Engineer: What about that valine jutting from a surface loop of the target, a DinB family protein from the FCB group? Here are the sequences.

Target: MTASTVGSDFQYLFDRDLGRLAEELEAYPDDAEIWRVAGSIKNSAGTLALHMVGNLMHFVGAVLGETGYVRDREAEFGDRDVPRAELLRRIGECRAVLADVLPALSDTAFREDFPGKLPAQLEGATTHRFLLHLSGHFTWHLGQVDYHRRLLVEG

Starting binder, a 92-residue minibinder: QEESYDDYYDDYDEDDQEFTADQIRGGIRRLRRRAADSSEESRWSARSQARSMLRVVRRYAARLASSGESSEELDEAYAELAAALDEYQRRR

Computed backbone of the complex, before any changes:
Amino acid sequence: MTASTVGSDFQYLFDRDLGRLAEELEAYPDDAEIWRVAGSIKNSAGTLALHMVGNLMHFVGAVLGETGYVRDREAEFGDRDVPRAELLRRIGECRAVLADVLPALSDTAFREDFPGKLPAQLEGATTHRFLLHLSGHFTWHLGQVDYHRRLLVEG
Amino acid sequence: QEESYDDYYDDYDEDDQEFTADQIRGGIRRLRRRAADSSEESRWSARSQARSMLRVVRRYAARLASSGESSEELDEAYAELAAALDEYQRRR
Repeated sequence: MTASTVGSDFQYLFDRDLGRLAEELEAYPDDAEIWRVAGSIKNSAGTLALHMVGNLMHFVGAVLGETGYVRDREAEFGDRDVPRAELLRRIGECRAVLADVLPALSDTAFREDFPGKLPAQLEGATTHRFLLHLSGHFTWHLGQVDYHRRLLVEG
Repeated sequence: QEESYDDYYDDYDEDDQEFTADQIRGGIRRLRRRAADSSEESRWSARSQARSMLRVVRRYAARLASSGESSEELDEAYAELAAALDEYQRRR
């Protein structure tokens, strides 16, 4: 199967952003601060990191790459106090999965409908369109992590 | 859930996940490969993910049982998962 420029571009972007997430988590003064919530926010940076990784491990890993990953979305939002080292390990695992799966997808695979269940408003989306959605989704939450650190911990 | 605050349209409907027996067995193989790594960090990670996997698959199995649609093949795969997790938890 000939590697796709589109797949390599998505892998580059997700890898950059996963690396940025790791850097954000490293910048917290201690593990407990990753899990703080305040005001009207409901999701700490720890919760967001679990969700961001679980999302990609499911849609790219399990669905596109058939890795055997079984997502537990309830745990993404319910687990607390996962050690920073474990969050970083999961980020690294996610980067490896994306590097394996995305460049190997053919151009035809990107033009076809995504081969798994999608949120209702994305029903029928091509794999290409859905991965654009996932990139925006990841960046959206990464911004929330950055603001969480700056406002709740450094501020 | 009322306490969850995921307000972006990403994957909120994933609670309706379905599994084939092959997918469950693939998940077991993935967990066993991770458990074979002797590092404490890998074992902790494998335990955490194993608990999540059992919970999600059990929810699906319960849904099938309540609708009368369970199958022998799925029941066997679920039993294999439960046994693998119990063995793994006993290893510390």

Analyst: That is target V70. In the starting model, binder F19, M53 and V56 gather around it. Every structure and outcome we discuss is a computed prediction, with no assay behind it.

Engineer: The first candidate is D10A, in the binder's long opening loop.

Analyst: Computed binding is essentially unchanged. D10 forms a salt bridge with target R73, whereas alanine only grazes target P119 and Q121. That charge pair seems dispensable, and the starting design stays.

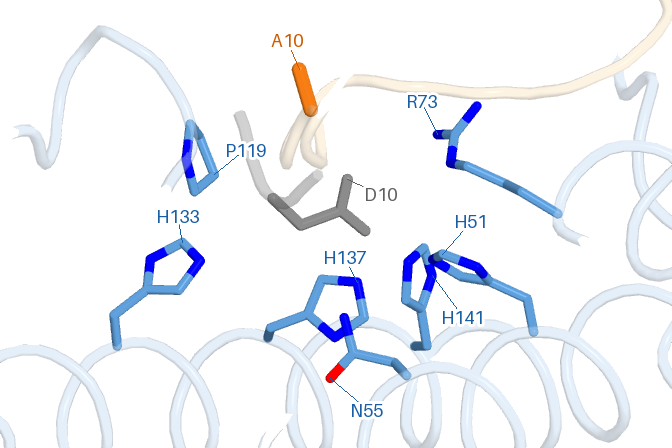
D10A near target R73 and P119, with the old side chain in gray, the new one in orange and target residues in blue. In every panel, a dashed line is a polar contact in that particular model; a bond that most other predictions lack is treated as absent in the text.

Engineer: What about D6E with F19Y, both in that loop?

Analyst: The pair is disfavored by the calculation, and no reliable pose emerges. D6 only brushes target N43 and H141, while F19 lies against V70. Tyrosine's hydroxyl may suit that nonpolar contact poorly, but either replacement could be responsible.

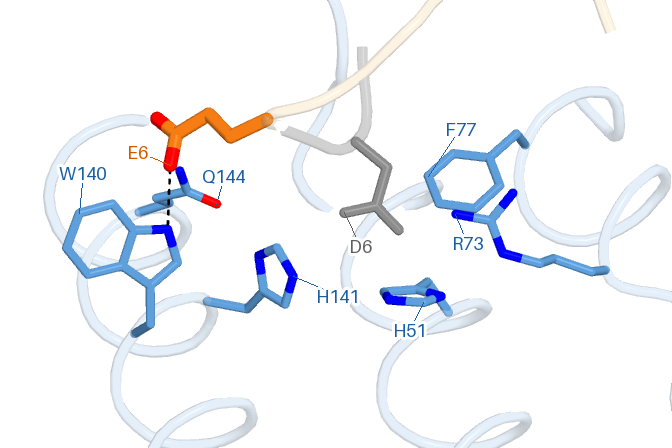
D6E with target H51, R73, W140 and H141.

Engineer: And G26T, in the binder's first helix?

Analyst: Computed binding goes up. Glycine hardly reaches target G68, but threonine rests against it, while binder R30 loses its contact there. A target glycine leaves backbone exposed, and a short side chain plausibly fills the space beside it. This becomes the best design so far.

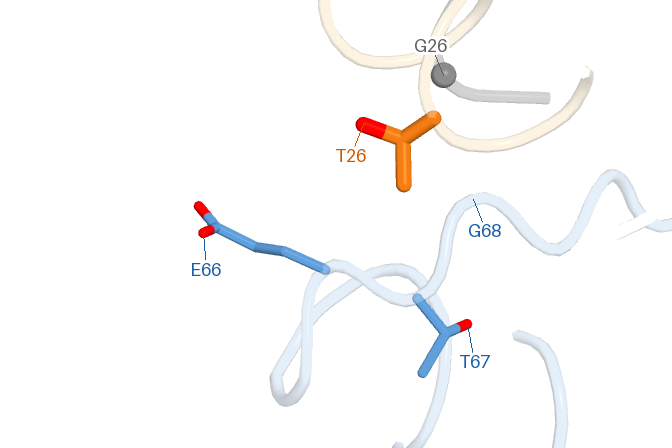
G26T beside target E66, T67 and G68.

Engineer: Building on that, how do S48R and V56N fare in the second helix?

Analyst: They make a far poorer predicted binder, with no dependable pose. S48 sits at the edge of target R90's reach, so arginine could bring like charges together. V56 covers target V70 and D72, where asparagine would put a polar amide against nonpolar surface. Either could explain the drop.

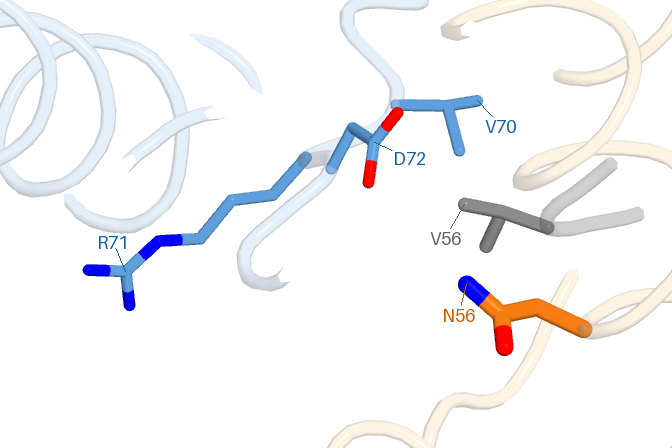
V56N with target V70, R71 and D72.

Engineer: Suppose we take E2Q, near the binder's N-terminus, with R30M in the first helix.

Analyst: The calculation has no real preference. Position 2 makes no lasting contact either way. Methionine keeps R30's packing against target Y69 but gives up its salt bridge to target E93. The pose moves, and binder D11 loses salt bridges to target R71 and R73. These charge pairs appear expendable, though neither replacement is kept.

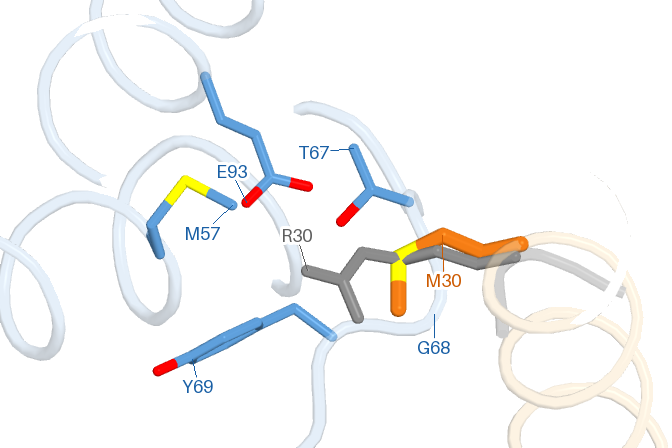
R30M near target G68, Y69 and E93.

Engineer: What does Y9K do in the opening loop?

Analyst: Computed binding holds level. Y9 leans on target W140, while lysine finds no regular partner. As the binder repositions, its R30 regains target G68 and its Q49 hydrogen bonds to the backbone of target G68 and V70, but its S45 loses hydrogen bonds to target E86 and R89. Gains and losses may cancel, and Y9 stays.

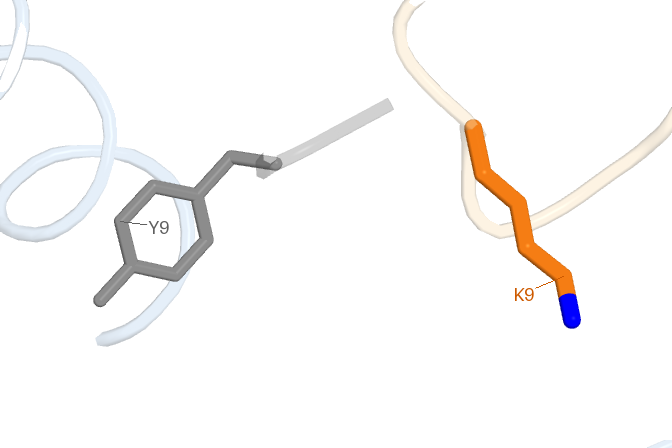
Y9K, with the old binder laid onto the new pose and no target residue near enough to draw.

Engineer: Next is Y5K in the loop, together with R34I in the first helix.

Analyst: Computed binding goes up sharply, making this the best design so far. Y5 packs against target F77, a contact lysine gives up, and binder D11 loses its salt bridge to target R71. R34 pairs with target E93 but also sits close to the positive R89. Isoleucine removes that repulsion and packs against R89, whose long side chain offers nonpolar surface. That is a plausible explanation, though this candidate alone cannot separate the replacements.

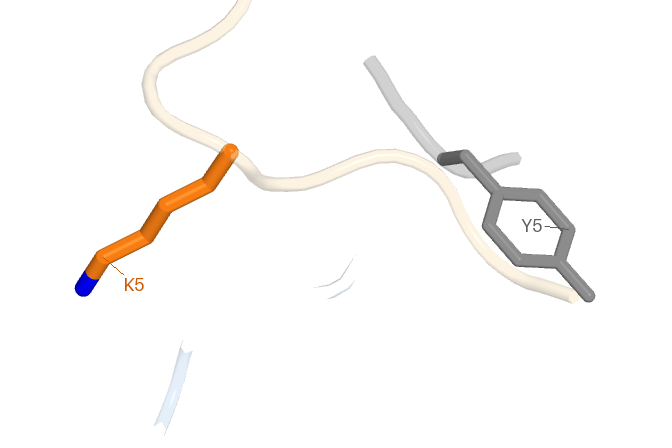
Y5K, with the old binder laid onto the new pose and no target residue within drawing range.

Engineer: Then what happens with K5Y, restoring the tyrosine?

Analyst: It is an equally good predicted binder, or nearly so. Tyrosine returns to target F77, and binder D7 gains hydrogen bonds to target H51, H137 and H141, without clear benefit. Since the earlier gain survives without the lysine, the credit goes to R34I. The best design so far keeps K5 and I34.

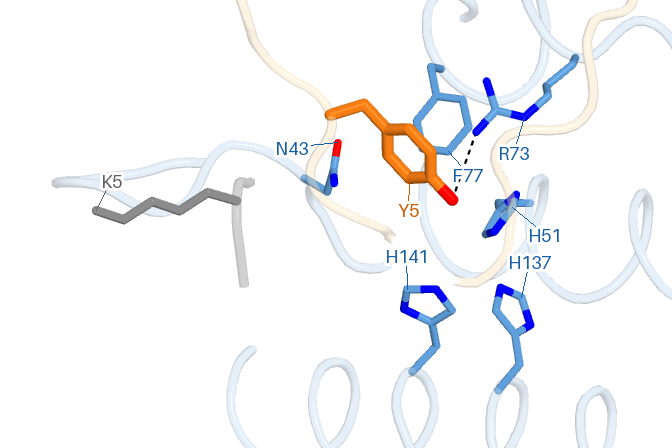
K5Y near target F77, H51, H137 and H141, with the old binder laid onto the new pose.

Engineer: And K5Y combined with D22R, in the first helix?

Analyst: There is no appreciable change in computed binding, so neither is adopted. This time Y5 merely skims target W140 and Q144, and binder E14 picks up a contact with target D72. Position 22 has no consistent partner with either charge, which may be why reversing it is tolerated.

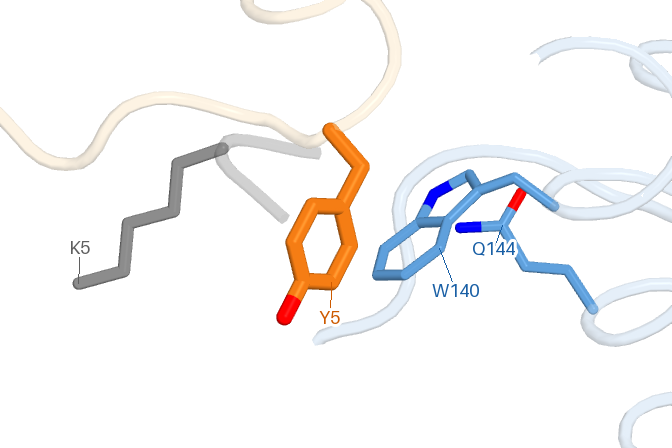
K5Y near target W140 and Q144, with the old binder laid onto the new pose.

Engineer: How about Y9Q in the loop?

Analyst: It is neither favored nor disfavored. Y9 now only grazes target R73, and glutamine holds on to nothing. Binder D11, E14 and R55 gain packing against target R73, D72 and E74, respectively, to no clear effect. As with lysine, the ring seems unnecessary here, but the design stays as it is.

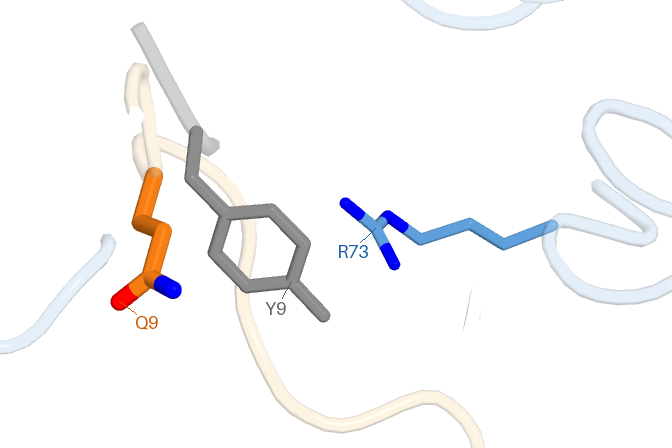
Y9Q with target R73.

Engineer: What about R59N, in the second helix?

Analyst: Computed binding stays about where it is. R59 forms a salt bridge with target E74, and the shorter, neutral asparagine loses touch. Exposed charge pairs compete with water, so this one may contribute little. R59 remains.

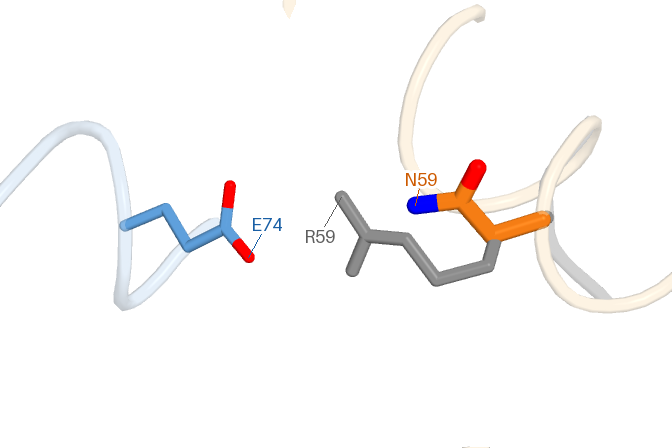
R59N with target E74.

Engineer: And E3D with K5Y, near the N-terminus?

Analyst: The calculation treats it much like the best design so far, which stands. D3 just reaches target K42, where E3 has no regular contact, and binder D7 gains a salt bridge to target R73. Y5 has no settled partner now. Its changing contacts across candidates suggest a loosely placed tail.

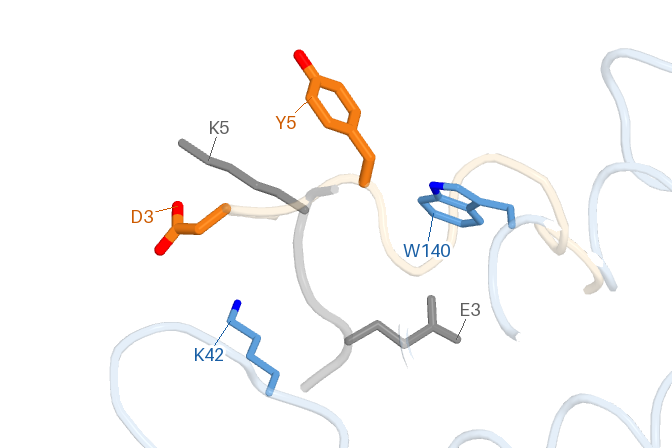
E3D and K5Y near target K42 and W140, with the old binder laid onto the new pose.

Engineer: How does R55Q fare, in the second helix?

Analyst: Computed binding goes down. R55 forms a salt bridge with target D72, and glutamine, shorter and uncharged, keeps no stable contact. Binder S52 and V56 also meet D72, so this pair may be more sheltered from water than the one at position 59. The arginine stays.

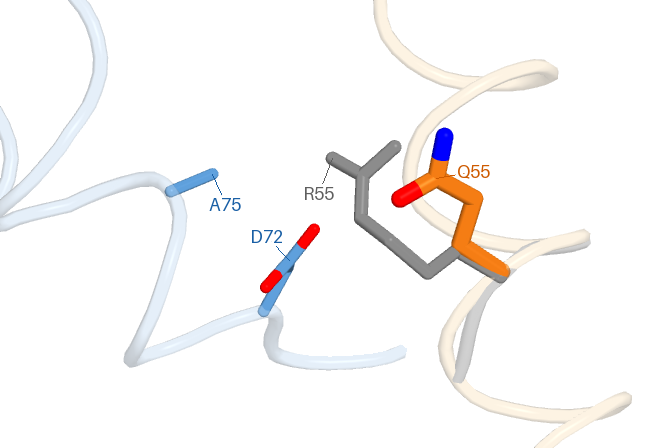
R55Q with target D72 and A75.

Engineer: What of E3D with W44Y, early in the second helix?

Analyst: The result is a comparable predicted binder, and it is not carried forward. D3 again brushes target K42. Tyrosine lies against target P83 and E86 just as tryptophan does, so the smaller ring seems sufficient. Proline commonly pairs well with an aromatic face.

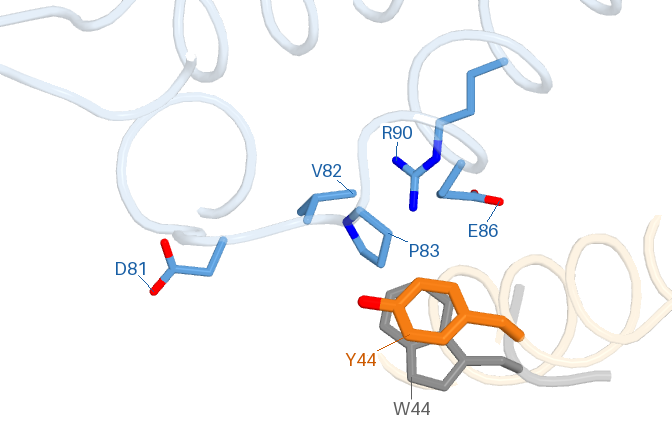
W44Y with target P83, E86 and R90.

Engineer: Consider Q17E in the loop and M53I in the second helix.

Analyst: Together they are strongly disfavored, and the binder cannot be placed with confidence. Q17 hydrogen bonds to the backbone of target R71, and glutamate cannot donate such a bond as the amide can. M53 molds against target V70, where branched isoleucine may fit less readily. Their separate effects are unknown.

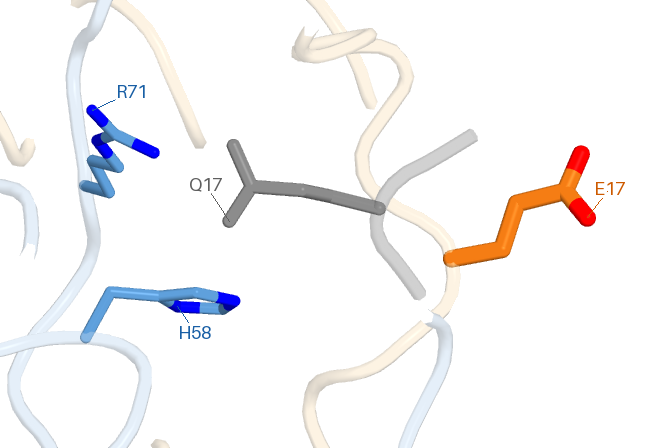
Q17E near target H58 and R71, with the variant laid onto the earlier design's pose.

Engineer: And E14K in the loop, with Q49Y in the second helix?

Analyst: Computed binding goes down steeply, leaving no trustworthy pose. E14 lies against target R73, so lysine could introduce repulsion. Q49 packs against target R90, and a bulky ring might crowd that space. Both explanations are inferences, and neither replacement is tested alone.

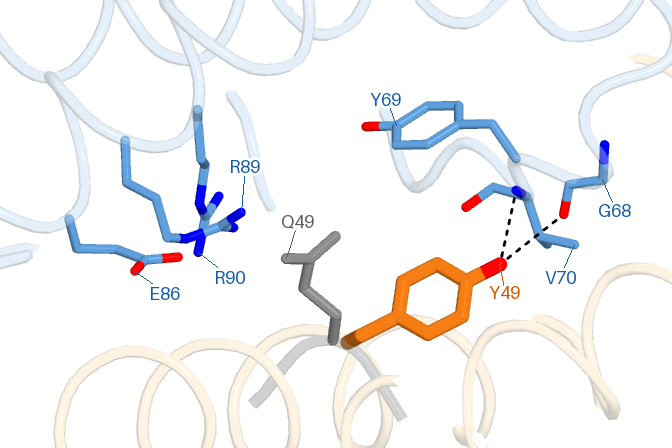
Q49Y among target Y69, V70, E86, R89 and R90.

Engineer: So which design comes out best overall?

Analyst: The one carrying Y5K, G26T and R34I. It is a far better predicted binder than the start, with a confidently modelled interface.

Final binder: QEESKDDYYDDYDEDDQEFTADQIRTGIRRLRRIAADSSEESRWSARSQARSMLRVVRRYAARLASSGESSEELDEAYAELAAALDEYQRRR

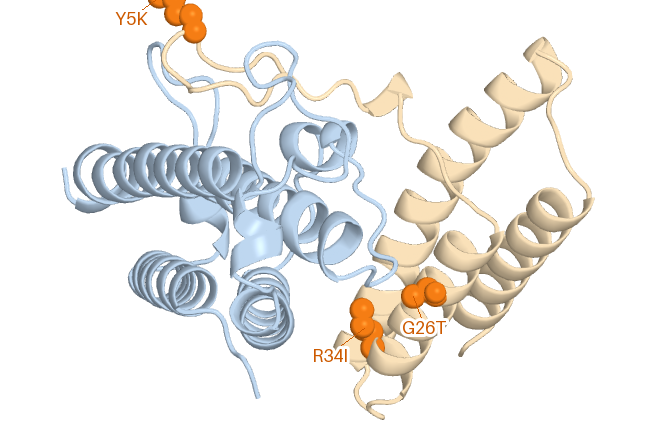
The whole final complex, with the target in pale blue, the binder in pale orange and side chains that differ from the start as orange spheres.

Engineer: What does this target want from a binder?

Analyst: The predictions favor a close fit along the target loop from G68 to D72. Binder T26 supplies a short side chain against G68, and R55 a positive charge for D72, helped by a hydrogen bond from S52. Binder F19, M53 and V56 give V70 a nonpolar surround, and Q17 offers an amide to the R71 backbone, although those positions are only changed in pairs.

Along the target helix bearing R89, the calculation prefers nonpolar I34 to arginine, even at the cost of a salt bridge. Nearby, binder S45 hydrogen bonds to target E86 and R89, Q49 meets R90, and either tryptophan or tyrosine at binder position 44 covers P83. Binder positions 5, 9, 10, 30 and 59 tolerate the replacements tried.

The predictions argue against losing the charge at binder position 55 or keeping one at 34. More tentatively, they warn against polar groups or altered shapes around target V70, and against added bulk or positive charge facing target R73 and R90.